# Designing a minibinder for a Bhargavaea DUF1934 protein

The target is a DUF1934 domain-containing protein from Bhargavaea.

Target sequence: MNGGIQMNIPEEGRAVSIRLVTTVRQPGEKPFRNFIRAEGLLIEKAGRTYLSFEENGDGQEIRTMVRMGHEEGLIMRNGTVSMRLPLVPGEQREGRYGNGGVDLPLTVKTDSVRYEPGSAGRFSAAYDLLSGSETVGTYDVEFTYSEGKA

Starting binder sequence: EDEEEEELKRKLRRLMVRMLRLRARIENLRNTKVDPSEKKKKKKELAELQKEYREAEKEFYKLLSELRRRRRRSEEQ

All the structures and effects on binding described here are computed predictions, not laboratory measurements.

## Variant 1

Is a binder with tyrosine in place of Met16 and glutamine in place of Tyr61 an upgrade on the starting design?

Prediction: No, more of a sidegrade.

Met16 rests against the target's Tyr97 and Leu104. Tyrosine hydrogen-bonds to their backbones and also reaches Val102, Leu106 and Ser131. The hydrogen bond from binder position 61 moves from target Gly100 to Gly101. The added contacts bring no clear benefit, so the start remains the working design.

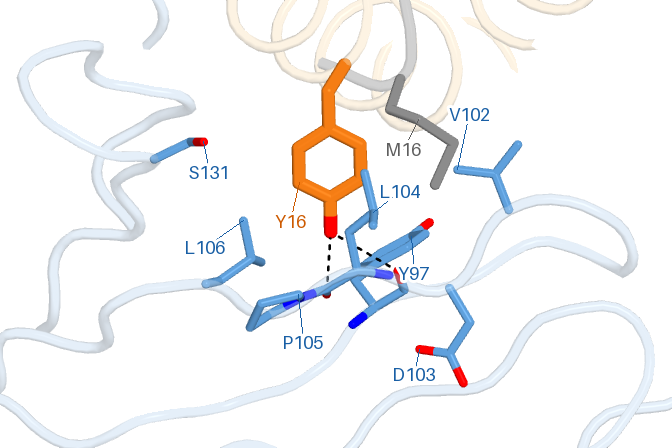
Tyrosine (orange) in place of Met16 (gray), with target residues including Tyr97, Val102 and Leu104 in blue. Dashes in these pictures mark polar contacts in a single prediction; the text counts only contacts that most of the models share.

## Variant 2

What happens to affinity with aspartate in place of the binder's Ala24 and tyrosine in place of Arg25?

Prediction: Modelled affinity falls.

Tyr25 keeps contact with target Phe32 but cannot replace arginine's salt bridge to Glu29, and Asp24 leaves Phe32 for target Asn34. The binder shifts, and its Leu20 loses the target's Tyr97 and Val136. Giving up that hydrophobic contact may be part of the cost.

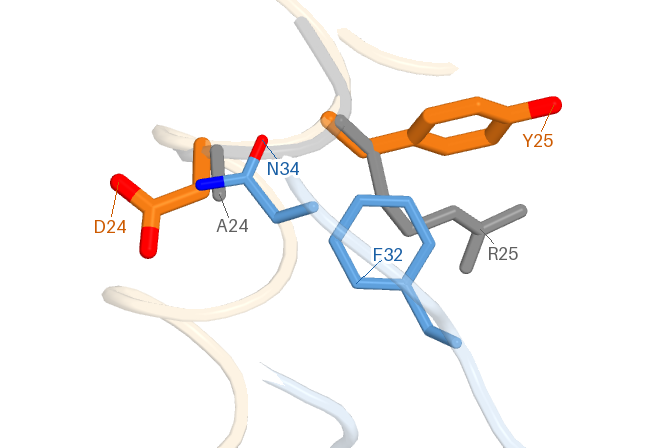
Aspartate in place of Ala24 and tyrosine in place of Arg25 near target Phe32 and Asn34, with the old binder overlaid on the new pose.

## Variant 3

Should a binder with tyrosine in place of Met16 and threonine in place of Asn31 be considered a gain-of-binding variant?

Prediction: No, the computed effect is neutral.

Tyr16 keeps target Leu104 and trades packing against Tyr97 for a hydrogen bond to the Val102 backbone. Position 31 only grazes the target with either side chain.

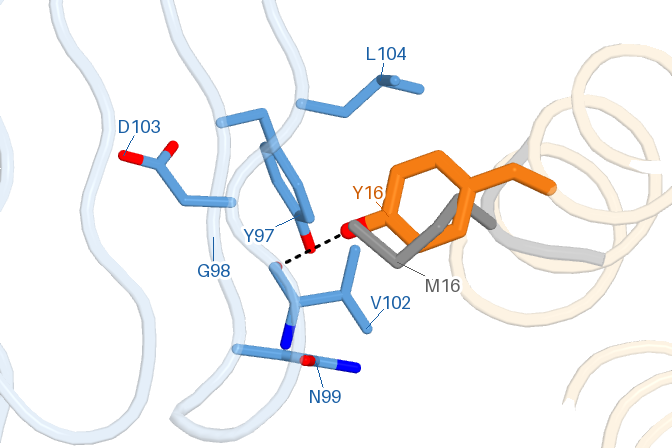
Tyrosine in place of Met16, with target Tyr97, Val102 and Leu104.

## Variant 4

If the binder carried aspartate in place of Leu20 and tyrosine in place of Ala24, would binding get stronger?

Prediction: No, it is expected to weaken instead.

Leu20 lies against the target's Tyr97 and Val136. In a shifted pose, Asp20 pairs with target Arg77 and Tyr139, while Tyr24 spreads over a strand surface that includes Phe32 and Ile36. These new contacts apparently fail to repay the loss of leucine's packing and of several contacts made by the binder's Arg21.

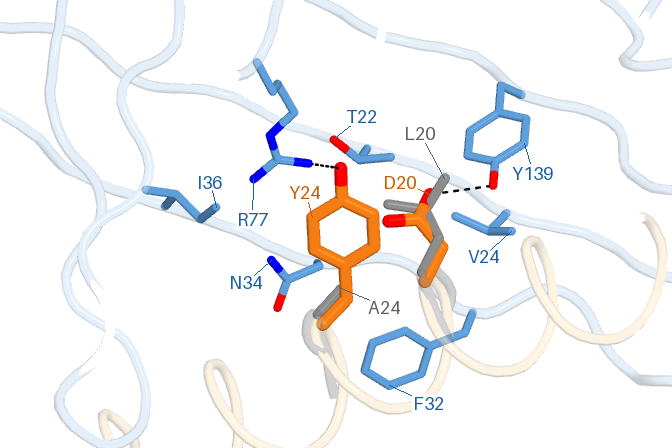
Tyrosine in place of Ala24 and aspartate in place of Leu20 near target Phe32, Arg77 and Tyr139, with the old binder overlaid on the new pose.

## Variant 5

Is glutamate in place of the binder's Met19, with asparagine in place of Ala24, an upgrade?

Prediction: Yes, an upgrade.

Met19 has no lasting partner, whereas glutamate hydrogen-bonds to target Asn99. Asn24 adds a hydrogen bond to target Gln26 that alanine's methyl group cannot make. Each gives a polar loop residue a partner, and either or both could explain the gain. This becomes the working design.

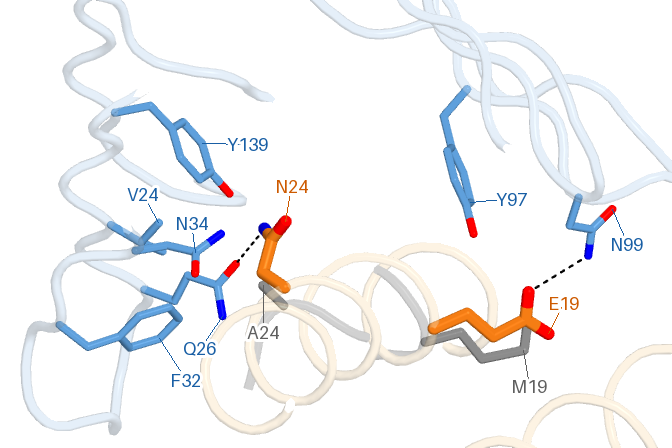
Asparagine in place of Ala24 and glutamate in place of Met19, with target Gln26, Phe32 and Asn99.

## Variant 6

What happens to affinity when the binder takes alanine in place of Leu20 and asparagine in place of Arg25?

Prediction: Expected affinity falls sharply.

In the working design, Leu20 touches target Met83, Tyr97 and Val136, and Arg25 lies along target Glu29 and Phe32. The variant cannot be placed reliably, so its contacts are unknown. Shortening both side chains plausibly removes too much packing.

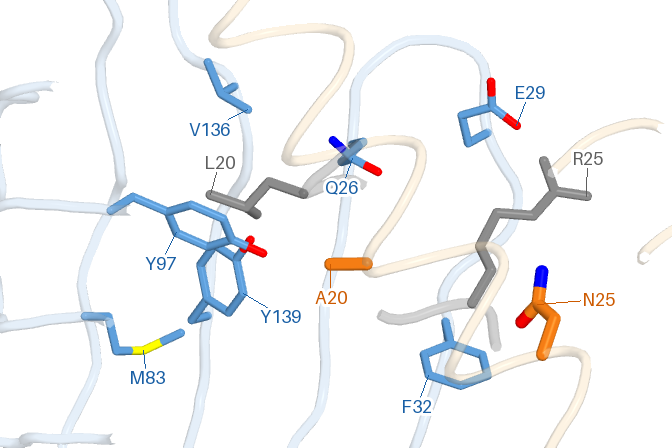
Alanine in place of Leu20 and asparagine in place of Arg25, with target Glu29, Phe32, Tyr97 and Val136.

## Variant 7

Does leucine in place of the binder's Asn31, with methionine in place of Gln50, make a gain-of-binding variant?

Prediction: No, modelled binding is about unchanged.

Leu31 settles against target Asn34 and Ile36, which asparagine only brushes. Position 50 goes from a glancing contact to no stable one. Both sites seem peripheral.

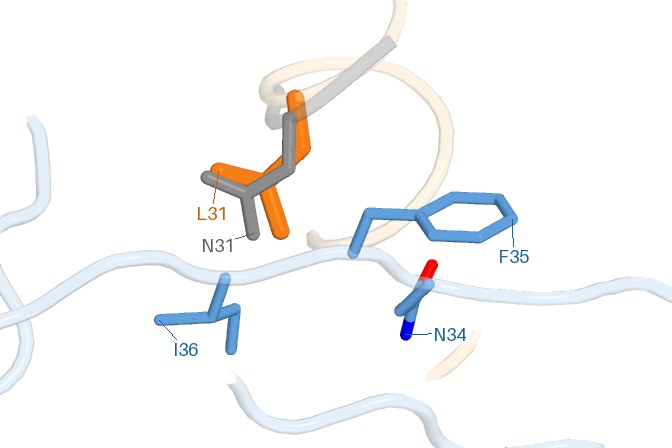
Leucine in place of Asn31, with target Asn34, Phe35 and Ile36.

## Variant 8

Would the binder hold more strongly with methionine in place of Leu20, tyrosine in place of Glu27 and serine in place of Asn31?

Prediction: No, binding is expected to stay about the same.

Methionine, flexible and hydrophobic, preserves leucine's contacts with target Tyr97 and Val136, though not Met83. Tyr27 removes a negative charge near target Glu55, meets Asn34 and Ile36, and hydrogen-bonds to the Phe35 backbone. Ser31 has no regular partner. Small gains and losses may cancel.

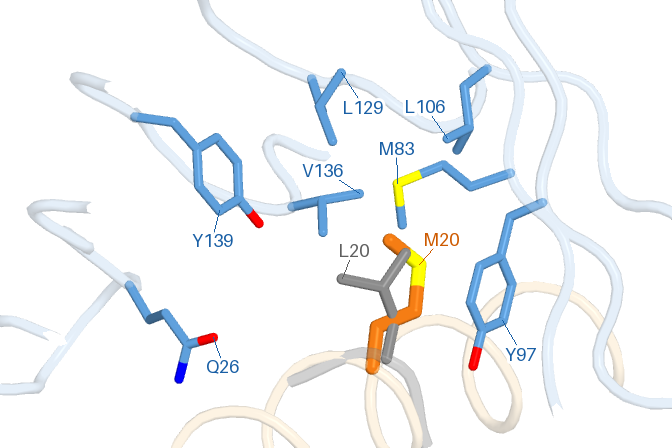
Methionine in place of Leu20, with target Met83, Tyr97 and Val136.

## Variant 9

Is a binder with lysine in place of both Glu19 and Arg25, and aspartate in place of Phe60, an upgrade?

Prediction: No, a downgrade.

Lys19 loses the hydrogen bond to target Asn99. Asp60 makes one to that residue but gives up phenylalanine's packing against Val102. Lys25 keeps arginine's neighbours and forms a salt bridge with target Glu29, so the other two changes are likelier causes.

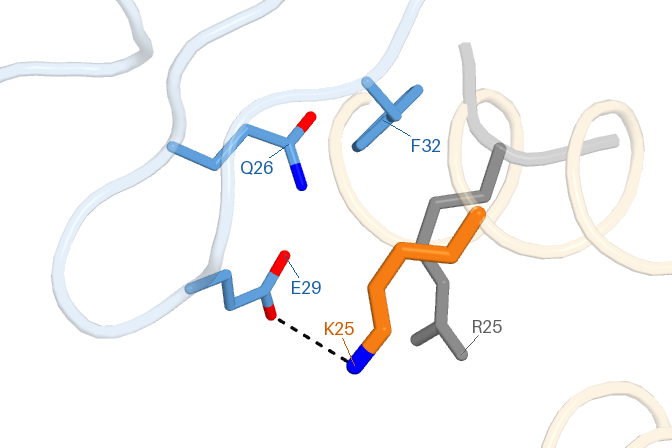
Lysine in place of Arg25, with target Gln26, Glu29 and Phe32.

## Variant 10

What happens to affinity with glutamine in place of the binder's Met16, tryptophan in place of Leu20 and glutamate in place of Asn28?

Prediction: Computed affinity falls steeply.

The original residues cover much of the target's hydrophobic surface, including Phe32, Tyr97, Leu104 and Val136. No trustworthy arrangement emerges for the variant. Polarity at 16, bulk at 20 or charge at 28 could each disturb the fit.

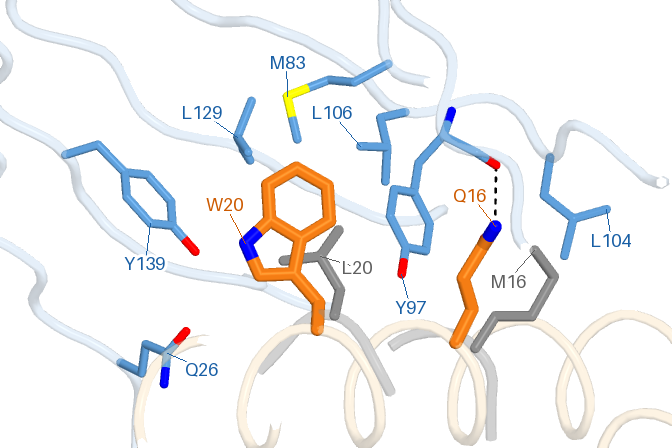
Tryptophan in place of Leu20 and glutamine in place of Met16, with target Met83, Tyr97 and Leu104.

## Variant 11

Should aspartate in place of the binder's Arg13, with lysine in place of Leu64, count as a gain-of-binding variant?

Prediction: No, it loses binding in the model.

Asp13 hydrogen-bonds to target Ser131 but no longer reaches Leu104, and Lys64 abandons leucine's contact with target Val102. Both changes take packing away from the same hydrophobic patch, which may explain the decline.

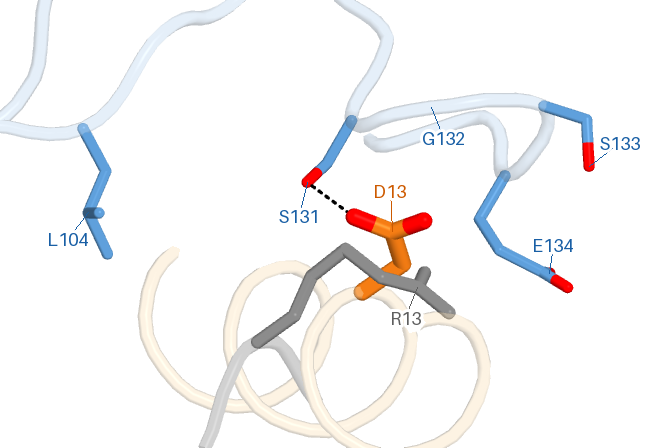
Aspartate in place of Arg13, with target Leu104, Ser131 and Glu134.

## Variant 12

If the binder carried isoleucine in place of Val17 and serine in place of Phe60, would binding get stronger?

Prediction: Yes, it is expected to get stronger.

With one more carbon than valine, Ile17 keeps target Val136 and extends to Ser131 and Glu134. Ser60 exchanges aromatic packing for a hydrogen bond to target Asn99, while the binder's Leu12 and Tyr61 take up contact with Val102, perhaps compensating for the missing ring. Both changes enter the working design.

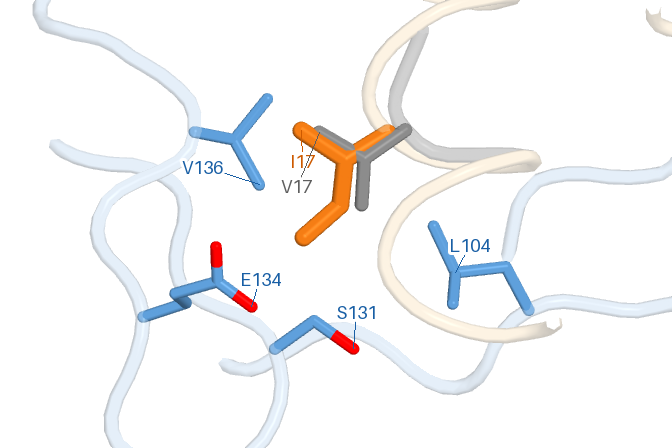
Isoleucine in place of Val17, with target Ser131, Glu134 and Val136.

## Variant 13

Is lysine in place of the binder's Arg14, with tryptophan in place of Arg21, an upgrade?

Prediction: No, a downgrade.

Lys14 retains the positive charge but loses the salt bridge to target Glu134. Trp21 leans on target Gln26 and Glu29, without arginine's hydrogen bonds to the backbones of Thr135 and Val136. Both changes thus remove polar links to one target strand, a plausible reason for the drop.

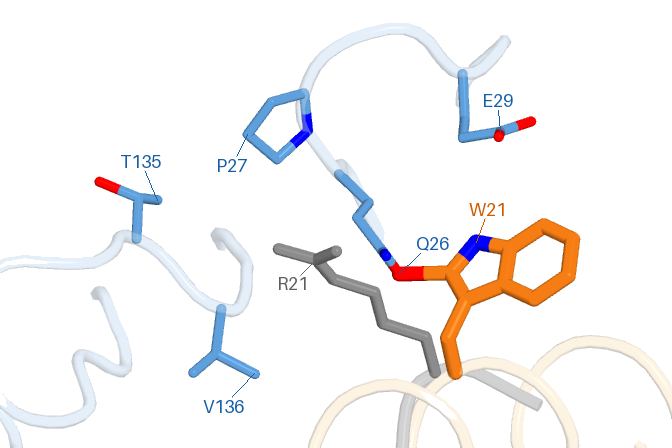
Tryptophan in place of Arg21, with target Gln26, Glu29, Thr135 and Val136.

## Variant 14

What happens to affinity when the binder has lysine in place of Arg21, asparagine in place of Arg23 and tryptophan in place of Tyr61?

Prediction: Modelled affinity holds steady.

Lys21 retains only packing against target Gln26. Asn23 largely withdraws from target Val81 and Tyr97 but removes a positive charge near Arg77. Trp61 gives up target Val102 and hydrogen-bonds to Asn99. That bond and reduced repulsion may offset the losses.

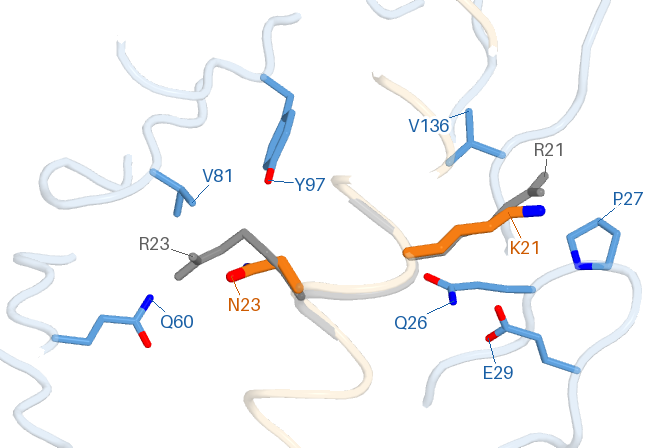
Lysine in place of Arg21 and asparagine in place of Arg23, with target Gln26, Val81 and Tyr97.

## Variant 15

Does tryptophan in place of the binder's Arg21, with tyrosine in place of Glu27, make a gain-of-binding variant?

Prediction: No, it is expected to lose binding.

Trp21 lies against target Gln26, Glu29 and Phe32, again without the bonds to Thr135 and Val136. Tyr27 gains target Asn34 and Ile36 but forfeits glutamate's salt bridge to Arg77. The aromatic packing seems not to make up for the lost polar links.

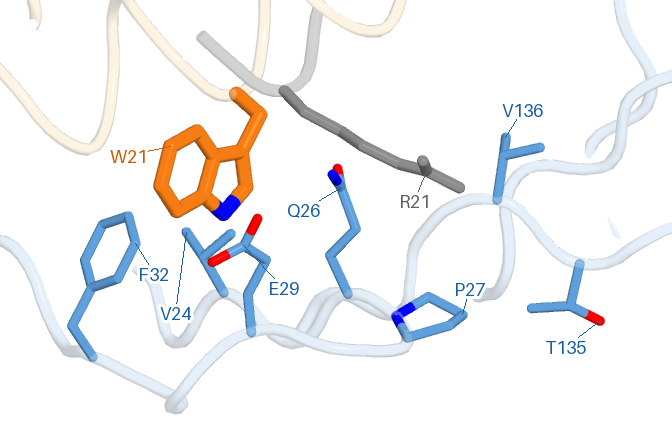
Tryptophan in place of Arg21, with target Gln26, Glu29, Phe32 and Val136.

## Variant 16

Would binding get stronger if the binder carried tryptophan in place of Arg21, leucine in place of Arg23 and threonine in place of Asn31?

Prediction: Yes, modelled binding gets stronger.

Here Trp21 preserves much of arginine's role, packing against target Gln26 and Pro27 and keeping hydrogen bonds to Gln26 and the Val136 backbone. Leu23 holds target Tyr97 without placing a positive charge near Arg77. Thr31 loses a hydrogen bond to target Asn34, while the binder's Asn28 gains one. Since Trp21 also appears in two poorer variants, its companions probably matter, though none is tested alone. All three changes join the working design.

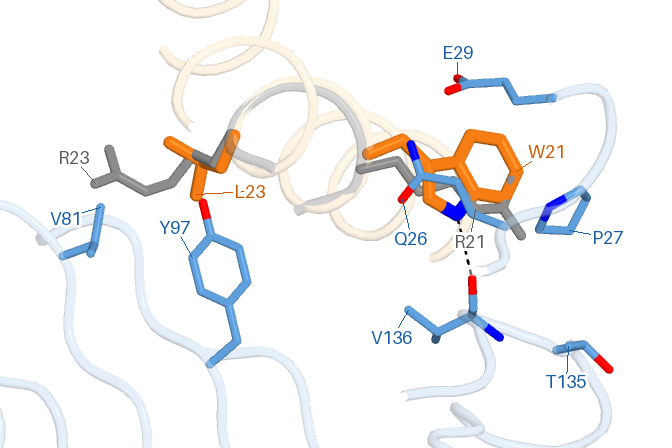
Tryptophan in place of Arg21 and leucine in place of Arg23, with target Gln26, Pro27, Tyr97 and Val136.

## Variant 17

Is phenylalanine in place of the binder's Leu12, with leucine in place of Tyr61, an upgrade?

Prediction: No, a downgrade.

Phe12 touches target Val102 as leucine does and finds no new partner. Leu61 only skims Gly101, whereas tyrosine covers the target's Gly101 and Val102. Less cover there, along with lost hydrogen bonds from binder Arg13 to target Ser131, may be responsible.

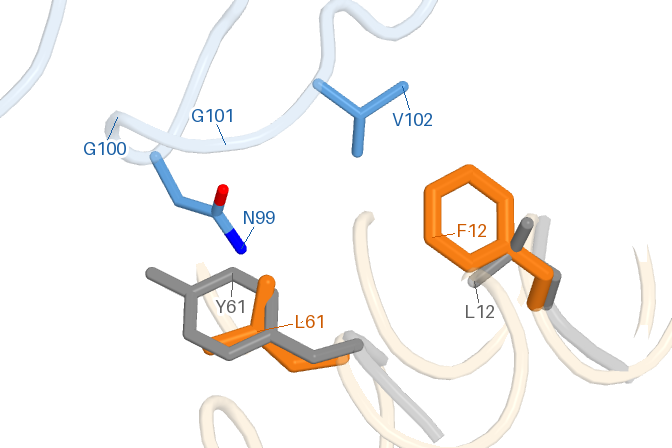
Leucine in place of Tyr61 and phenylalanine in place of Leu12, with target Asn99, Gly101 and Val102.

## Variant 18

What happens to affinity with tyrosine in place of the binder's Met16, isoleucine in place of Leu20 and lysine in place of Arg30?

Prediction: Computed affinity falls a long way.

Tyr16 keeps most of methionine's partners, Ile20 still meets target Tyr97 and Val136, and position 30 hardly engages either way. The binder's Leu12, Arg13 and Tyr53 lose some interactions, but the contacts do not explain so large a fall. Tyr16 is tolerated in earlier backgrounds, so isoleucine's branching near the backbone is one unproven suspect.

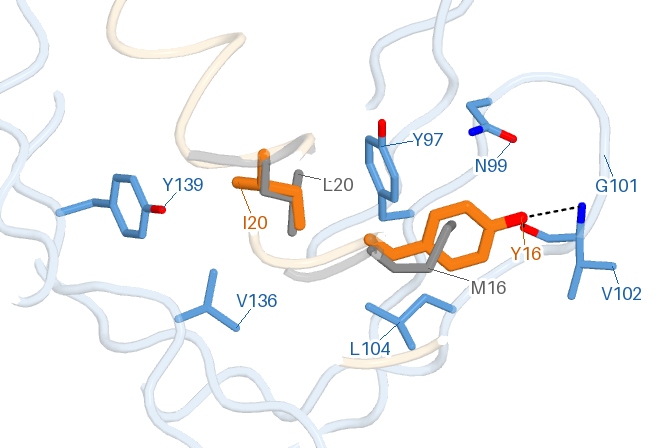
Tyrosine in place of Met16 and isoleucine in place of Leu20, with target Tyr97, Val102, Leu104 and Val136.

## What this target wants from a binder

The best design is variant 16, which also carries the changes from variants 5 and 12 and is predicted to be far better than the start.

Its sequence: EDEEEEELKRKLRRLMIRELWLLNRIENLRTTKVDPSEKKKKKKELAELQKEYREAEKESYKLLSELRRRRRRSEEQ

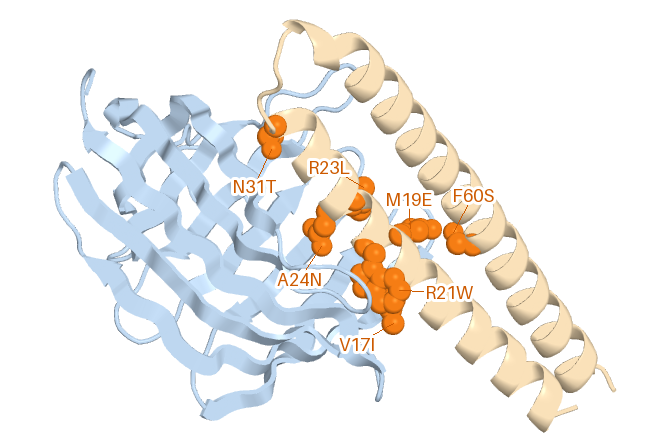
The whole final complex, with the target pale blue, the binder pale orange and side chains that differ from the start as orange spheres.

The predictions favor a hydrophobic stripe along the binder's first helix: Met16 against target Tyr97, Val102 and Leu104, Ile17 against Val136, Leu20 against Tyr97 and Val136, and Leu23 against Tyr97. Position 20 appears especially selective. A variant with methionine there holds level, while those with aspartate, alanine, tryptophan or isoleucine all do worse.

Around that stripe, they favor hydrogen bonding: binder Arg13 to target Ser131, Glu19 and Ser60 to target Asn99, Asn24 to target Gln26, and Asn28 to target Asn34. Position 21 suits arginine, or tryptophan when it keeps a bond to the target's Val136 backbone. On the second helix, aromatic Tyr61 and hydrophobic Leu64 help cover target Val102.

The predictions argue against shrinking or charging position 20, stripping packing from the target's Val102 and Leu104, and giving up polar links to its Glu134 to Val136 strand without compensation. Because every variant combines changes, these preferences remain inferences, and extra contacts alone do not guarantee better predicted binding.